Biochemist: The target is a type II toxin-antitoxin system PemK/MazF family toxin from Alphaproteobacteria.

Target sequence: MPTFEVGQIVSVPFPYVEVTTTRRRPALVVSQGLGDNNALVWVLMITSSDNRAWPGDVIIPEKSAVTGLRSSSVVRTAKIATVEASAVRAIGKLEPDTMTTVRDALRTALWL

Starting nanobody, numbered sequentially like the target: QVQLVESGGGLVQAGGSLRLSCAASGFSFEIIVDHWYRQAPGKEREWVAAISYSGGVIHYADSVKGRFTISRDNAKNTVYLQMNSLKPEDTAVYYCNVLGEPEDLIYDEYWGQGTQVTVSS

The two are predicted to dock like this:
């Protein structure tokens, strides 16, 4: 199976609420493969920095050639999701310094 | 209307090479990343390689690393997969997958029809 790594920026299926097609949103991979046959992975959702800021949001520095994100974005550390590893599509990668900030935010949120 | 057309598949002996192409048309919005997938009979579809639109981010599955090279020509809206040192295990239908961004941070996924690659021993 293709590997995904902690720190990768990926697209994931977004829950359908209307008529249309499969929509996908950006997310950050924060776990290795989990569960039976490593079929699951934990991600944090990524959203536009133009949206109202939430406590725990981590700003993604603008480096679209590396991250694959076209606009100013944040990692929304309060929005963790479990997704099928097979549904993840690689877009880019988060810079190591930013990933450290995300890790610290998660540690705080999870009381670790 | 978005179309992805793969070509370049065929029958080749083990150790040989093939170059696959994926020509994209009908996109009125930004392409973010292209992927190649493959599916052998009776098996799940597996990811092979990815390339960002700029060409600056490239990834390969471990099973093909060092043998396959993904590239793109944006003037032709075409992505290539150069497959060298082919093995019978590489026999599969190869699919092009494109992630487009019709709205900011909202993506749609597109698939081609596939092209058959058969590697004989």
């Amino acid at each position: 199976m293709p590997t995904f790594e902690v720190g990768q920026i990926v697209s994931v299926p977004f829950p359908y609420v209307e008529v249309t097609t499969t929509r996908r949103r950006p997310a950050l991979v924060v776990s290795q493969g989990l569960g039976d046959n490593n079929a699951l992975v934990w991600v944090l959702m990524i959203t536009s920095s133009d949206n109202r800021a939430w406590p725990g949001d981590v700003i993604i520095p603008e480096k679209s050639a590396v991250t694959g994100l076209r606009s100013s974005s944040v990692v929304r550390t309060a929005k963790i999701a479990t997704v099928e590893a097979s549904a993840v599509r690689a877009i880019g990668k988060l810079e190591p310094d930013t990933m450290t900030t995300v890790r610290d935010a998660l540690r705080t949120a999870l009381w670790l | 209307q978005v179309q992805l057309v793969e070509s370049g598949g065929g029958l080749v002996q083990a150790g040989g090479s093939l170059r696959l192409s994926c020509a994209a048309s009908g996109f009125s919005f930004e392409i973010i990343v292209d992927h190649w997938y493959r599916q052998a009979p009776g098996k799940e579809r597996e990811w092979v390689a990815a390339i960002s639109y700029s060409g600056g981010v490239i990834h390969y599955a471990d099973s093909v690393k060092g043998r396959f090279t993904i590239s793109r020509d944006n003037a032709k809206n075409t992505v290539y997969l150069q497959m060298n040192s082919l093995k019978p295990e590489d026999t599969a239908v190869y699919y092009c997958n494109v992630l487009g961004e019709p709205e900011d941070l909202i993506y749609d996924e597109y698939w081609g029809q596939g092209t058959q690659v058969t590697v004989s021993s």

Structural biologist: Every structure and binding outcome here comes from computation, with nothing measured.

Biochemist: The first round is H59->S + E103->I + Y107->R. Binder H59 has no stable contact, and E103 grazes target R23. In CDR3, Y107 lies against target S11, R24, R25, P26 and I91, pairing backbones with R24. Is the prediction better, worse or a tie?

Structural biologist: Far worse, with no reliable pose. Arginine may be repelled by this arginine-rich patch, though the three edits can't be separated.

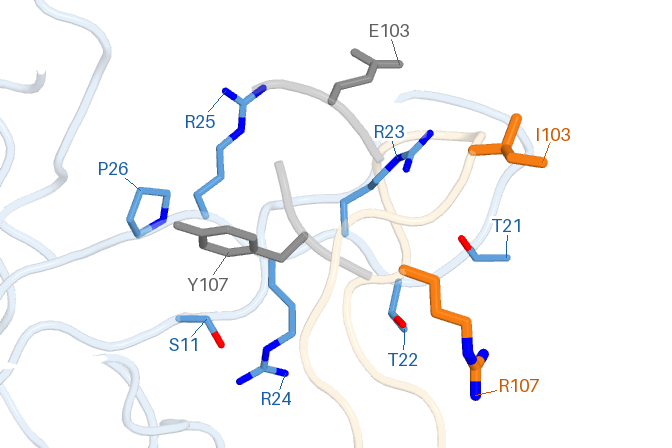
Y107->R and E103->I overlaid on the earlier pose near target R23 to P26, with old side chains gray, new ones orange and target residues blue. In every panel, a dashed line is a polar contact in that particular model; some don't hold up in repeat predictions, and the text doesn't count them.

Biochemist: Binder V33, in CDR1, brushes target A90, and V57, in CDR2, rests on target V66. Does V33->I + V57->E weaken or strengthen predicted binding?

Structural biologist: Neither; it's about steady. I33 reaches target I91 and E57 still meets V66, without clear benefit. The start remains the running best.

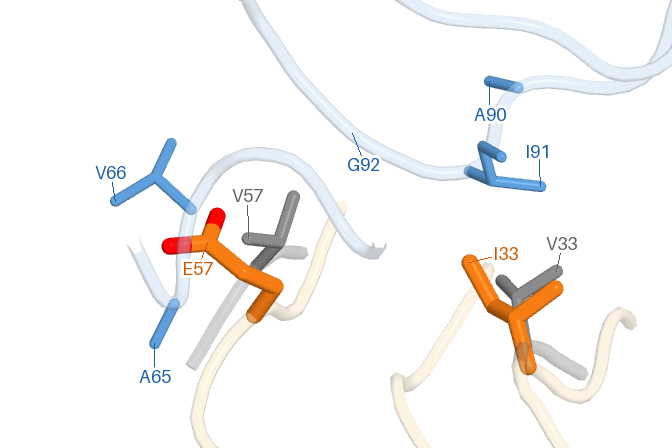
V57->E and V33->I beside target V66, A90 and I91.

Biochemist: G100, in CDR3, has no lasting target contact. Would G100->A be worth keeping?

Structural biologist: Yes, predicted binding improves, so it's carried forward. Alanine makes no steady contact either, but binder E103 gains a salt bridge to target R23, and binder D104 settles against target S71. Replacing flexible glycine may steady the loop.

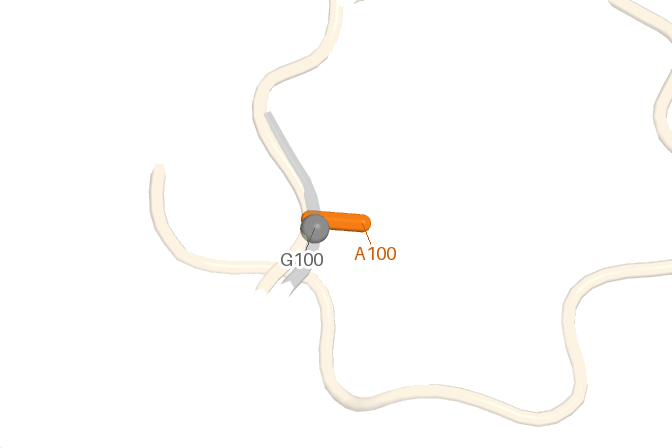
G100->A, with no target residue close enough to draw.

Biochemist: Binder E30 forms a salt bridge with target R70, and D104 hydrogen-bonds to target S71. Which way does E30->D + D104->N shift predicted affinity?

Structural biologist: Neither way, so we keep neither. D30 preserves the bridge, while N104 hardly reaches S71, suggesting that hydrogen bond is dispensable.

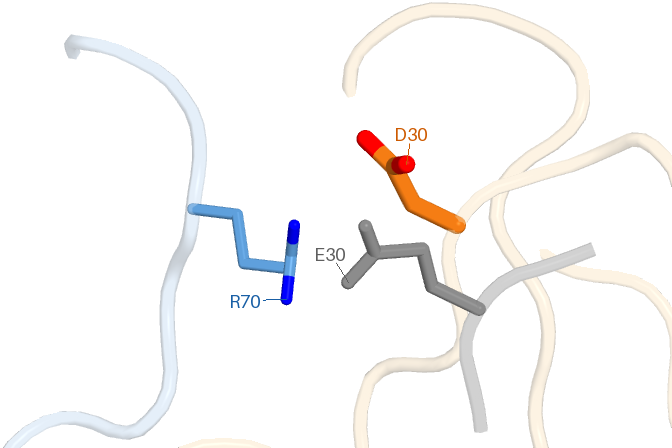
E30->D beside target R70.

Biochemist: Tag V33->F + Y107->N as better, worse or a tie. Binder V33 skims target A90, and Y107 covers the patch around target P26.

Structural biologist: Worse, as predicted here. F33 reaches target I91. N107 keeps the backbone pairing and hydrogen-bonds to target S11, but packs only against R24. Losing the ring's coverage is a plausible cost.

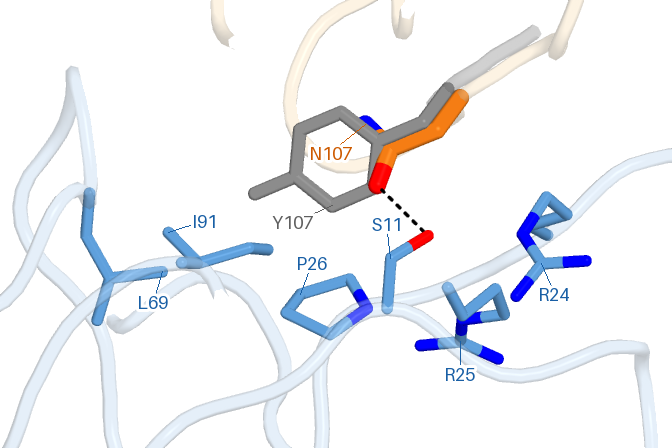
Y107->N among target S11, R24, P26 and I91.

Biochemist: Binder I32 leans on target R70, and L105 on target P26, T47, S48 and S71. Does I32->V + L105->V weaken or strengthen binding?

Structural biologist: It strengthens modelled binding, and both edits join the running best. V32 still meets R70, and V105 gives up only S71. Target R70 also gains a hydrogen bond from the binder's I31 backbone and packing from its Y53. Smaller side chains may let the loops seat better.

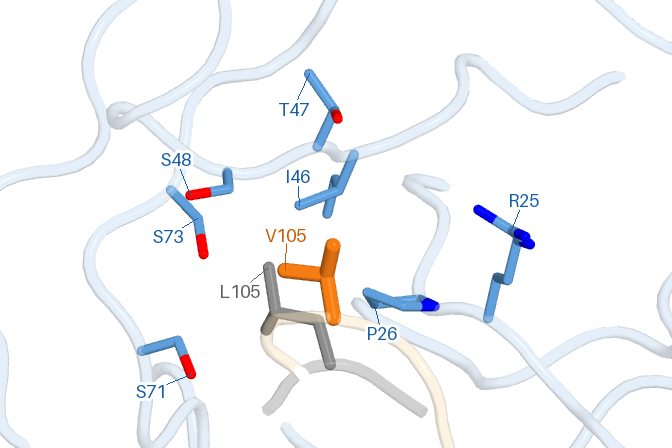
L105->V beside target P26, T47, S48 and S71.

Biochemist: Would Y53->W + D104->G + Y107->D be worth adopting? Binder Y53 rests on target R70, D104 bonds to target S71 near the like-charged target D50, and Y107 fills its usual patch.

Structural biologist: No, predicted binding falls sharply, and no trustworthy pose emerges. Removing the ring at 107 is one suspect among three.

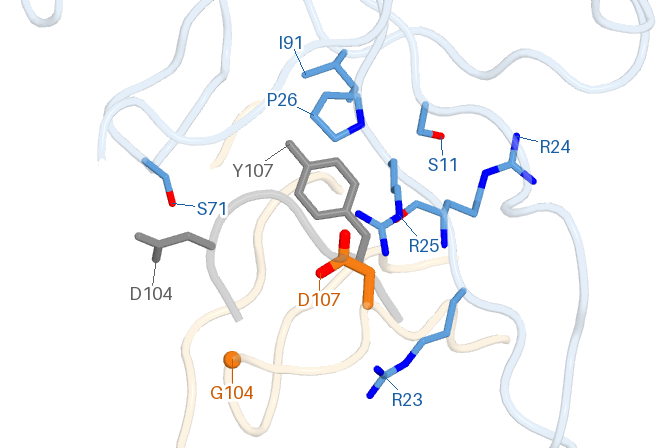
Y107->D and D104->G overlaid on the earlier pose near target R24, P26 and S71.

Biochemist: Binder V105 sits on target P26, T47 and S48. Predict the direction for V105->L alone.

Structural biologist: Downward; affinity likely drops. Leucine regains target S71, but binder I31, V32 and Y53 all lose target R70. The longer side chain may shift the whole binder. Valine stays, now with evidence of its own.

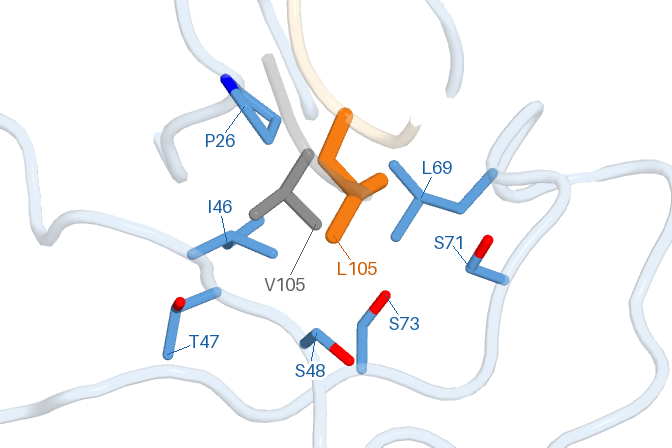
V105->L beside target P26, T47, S48 and S71.

Biochemist: Binder E103 now only grazes target R23. Is E103->A better, worse or a tie?

Structural biologist: A predicted tie. Alanine makes no stable contact, so glutamate seems to contribute little here, though it stays.

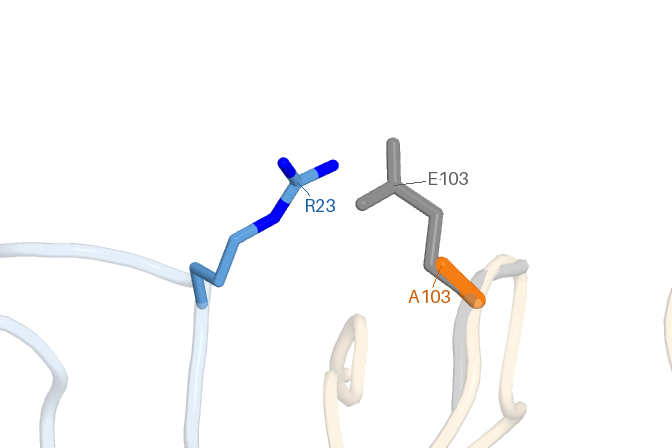
E103->A near target R23.

Biochemist: Next is E30->S + D104->P + Y107->H. Binder E30 bridges to target R70, D104 bonds to target S71, and Y107 spans target S11 to I91 across the patch. Weaker or stronger?

Structural biologist: Stronger in the prediction, and all three carry forward. S30 and P104 only brush their partners. H107 keeps the backbone pairing, packs against target R24 and P26, and hydrogen-bonds to S11. Proline may stiffen the loop or relieve repulsion from target D50, but no edit can take sole credit.

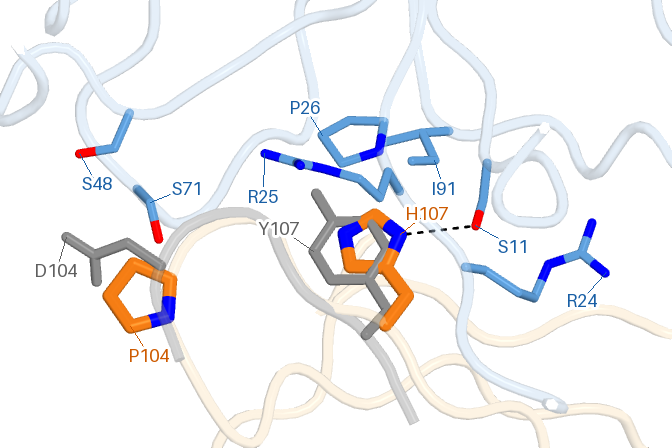
Y107->H and D104->P near target S11, R24, P26 and S71.

Biochemist: In this new setting, binder V105 still touches target P26, T47 and S48. Would V105->L be worth keeping?

Structural biologist: No, predicted binding declines. Leucine again reaches target S71, and binder Y53 again loses target R70. Seeing this in two backgrounds suggests the site suits the compact valine.

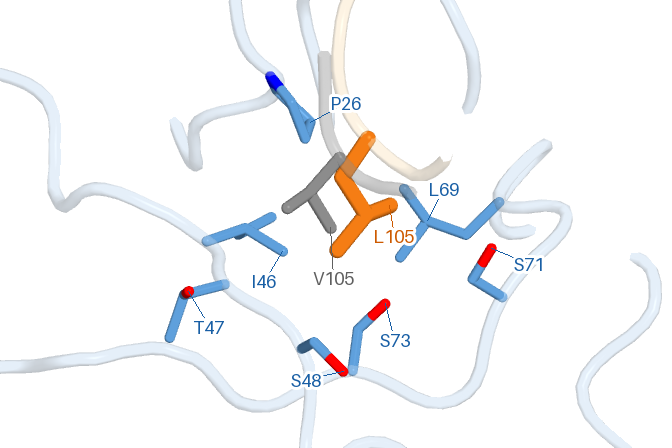
V105->L among target P26, T47, S48 and S71.

Biochemist: Binder I31 bonds to target R70 through its backbone, and V57 contacts target V66. Where does I31->D + V57->W send affinity?

Structural biologist: Likely downward. D31 retains the bond and W57 adds target A90, I91 and G92, yet binder Y53 comes off R70. Tryptophan may be too bulky, or aspartate may be responsible. Neither is kept.

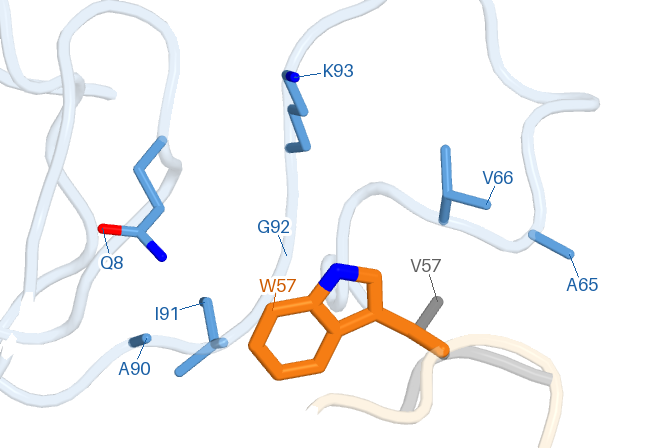
V57->W beside target V66, A90, I91 and G92.

Biochemist: Tag V57->F + H107->Y. Binder V57 rests on target V66, while H107 contacts target S11, R24 and P26.

Structural biologist: Better by prediction, giving a new running best. F57 trades V66 for target A90, I91 and G92, and Y107 recovers target R25 and I91. Both rings plausibly bury more nonpolar surface, though their shares are unknown.

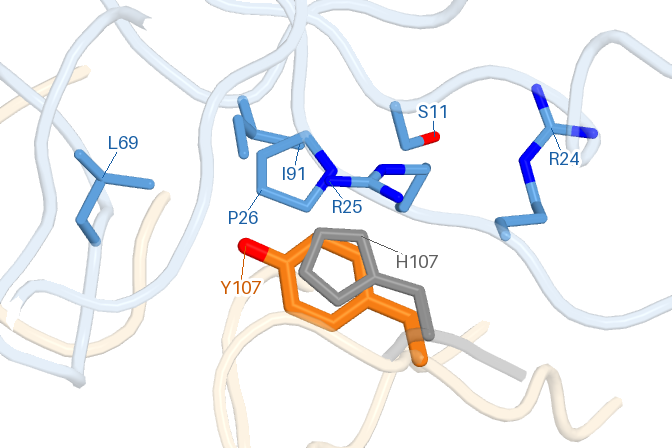
H107->Y among target S11, R24, R25, P26 and I91.

Biochemist: Binder Y53 lies against target R70, L99 skims target S11, R24 and I91, and E101 hydrogen-bonds to target S71. Does Y53->L + L99->R + E101->Y weaken or strengthen binding?

Structural biologist: It greatly weakens predicted binding, leaving no dependable pose. Adding an arginine and removing an acid may suit this positively charged face poorly, but the cause isn't isolated.

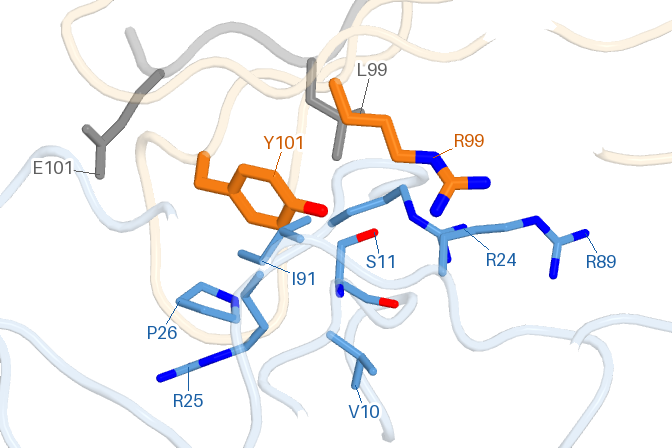
E101->Y and L99->R overlaid on the earlier pose near target S11, R24, R89 and I91.

Biochemist: Binder S52 lightly touches target G68 and I91, and Y107 has its full patch back. Is S52->Q + Y107->F worth adopting?

Structural biologist: No, modelled binding declines steeply. F107 keeps tyrosine's contacts, and Q52 hydrogen-bonds to the target backbone at V66 and I91, but binder I31 and Y53 lose target R70. Glutamine may wedge the loops away, although the missing hydroxyl could also matter.

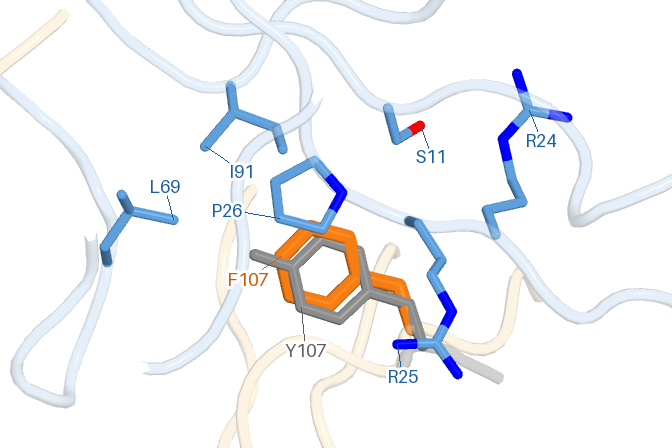
Y107->F among target S11, R24, R25, P26 and I91.

Biochemist: Predict the direction for S54->G + G56->E + Y107->E. Binder S54 and G56 graze target A65, G56 also grazes V66, and Y107 lies across the P26 patch.

Structural biologist: Far downward in predicted affinity. G54 loses contact and E56 meets A65. E107 hydrogen-bonds to target S11 and the R25 backbone but loses I91, and binder I31 and Y53 release target R70. The new polar bonds apparently can't compensate.

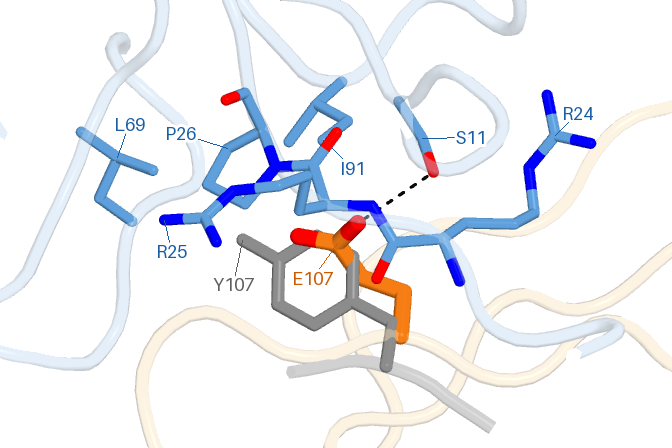
Y107->E among target S11, R24, R25 and P26.

Biochemist: Binder I31 and Y53 hold target R70, while P104 brushes target S48 and S71. Is I31->E + Y53->Q + P104->Y better, worse or a tie?

Structural biologist: Far worse in the model. Y104 packs against S71, but E31 and Q53 scarcely reach R70, and binder V105 loses S48. The loosened hold on R70 may explain it; a nearby acid is no guarantee of a salt bridge.

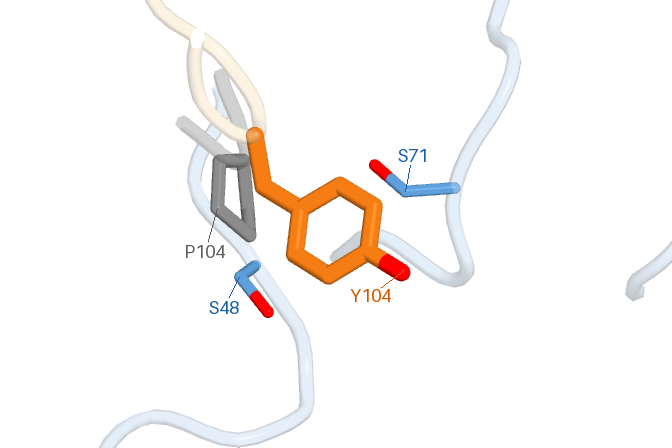
P104->Y near target S48 and S71.

Biochemist: With binder P104 just skimming target S48 and S71, does P104->S alone weaken or strengthen binding?

Structural biologist: Neither; predicted binding holds steady, and proline stays. Serine hydrogen-bonds to S71 without evident gain, so proline's rigidity doesn't seem essential.

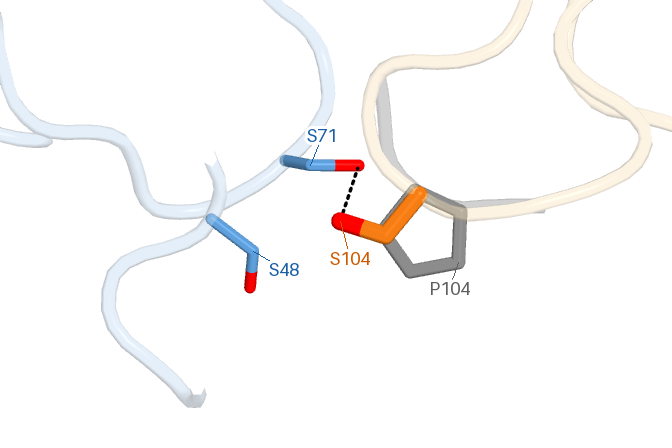
P104->S near target S48 and S71.

Biochemist: Binder Y53 rests on target R70, and F57 on target A90, I91 and G92. Would Y53->G + F57->N be worth keeping?

Structural biologist: No, predicted binding drops heavily. G53 hardly touches R70, and N57 turns to target V66, hydrogen-bonding to the backbone there and at A65. Those bonds probably can't replace the packing of two rings.

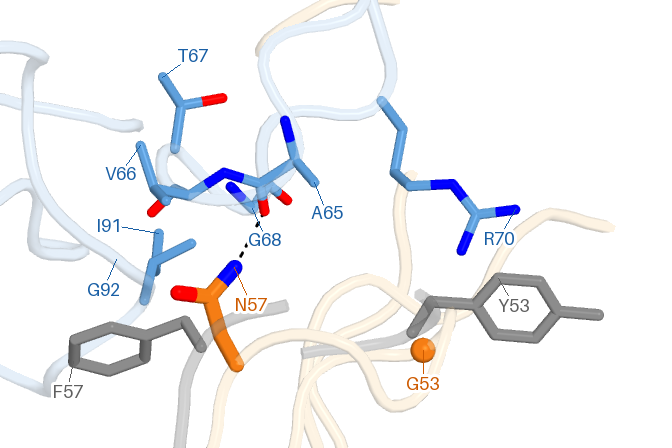
F57->N and Y53->G near target A65, V66, R70 and I91.

Biochemist: Which design is best overall?

Structural biologist: The one from round thirteen, carrying E30->S + I32->V + V57->F + G100->A + P104 in place of D104 + L105->V. It has a confidently modelled interface and is predicted to bind far better than the start.

Final sequence: QVQLVESGGGLVQAGGSLRLSCAASGFSFSIVVDHWYRQAPGKEREWVAAISYSGGFIHYADSVKGRFTISRDNAKNTVYLQMNSLKPEDTAVYYCNVLAEPEPVIYDEYWGQGTQVTVSS

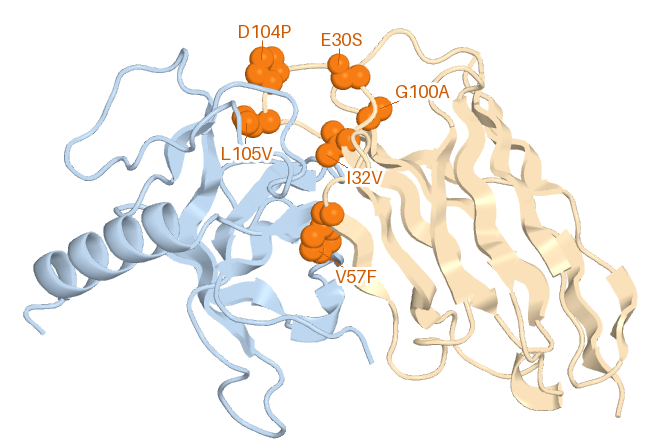
The final complex, with the target pale blue, the binder pale orange and side chains that differ from the start as orange spheres.

Biochemist: What does this target want from a binder?

Structural biologist: In CDR3, the predictions favor tyrosine at 107, covering target S11, R24, R25, P26 and I91 while pairing backbones with R24. Histidine appears tolerable there. They favor compact valine at 105 and alanine over glycine at 100, the preferences supported by single edits. Binder 103 and 104 look more forgiving.

Elsewhere, they favor phenylalanine at 57 against target A90 to G92, and target R70 held by binder Y53 and the I31 backbone. Binder H35 and Y37 meet target R89, and D108 bridges to target R23, though none of those was varied.

They disfavor leucine at 105 and, less certainly because other edits came along, charged or small polar residues at 107, replacing Y53, and enlarging S52. Above all, they disfavor gaining local contacts at the cost of the packing around target R70.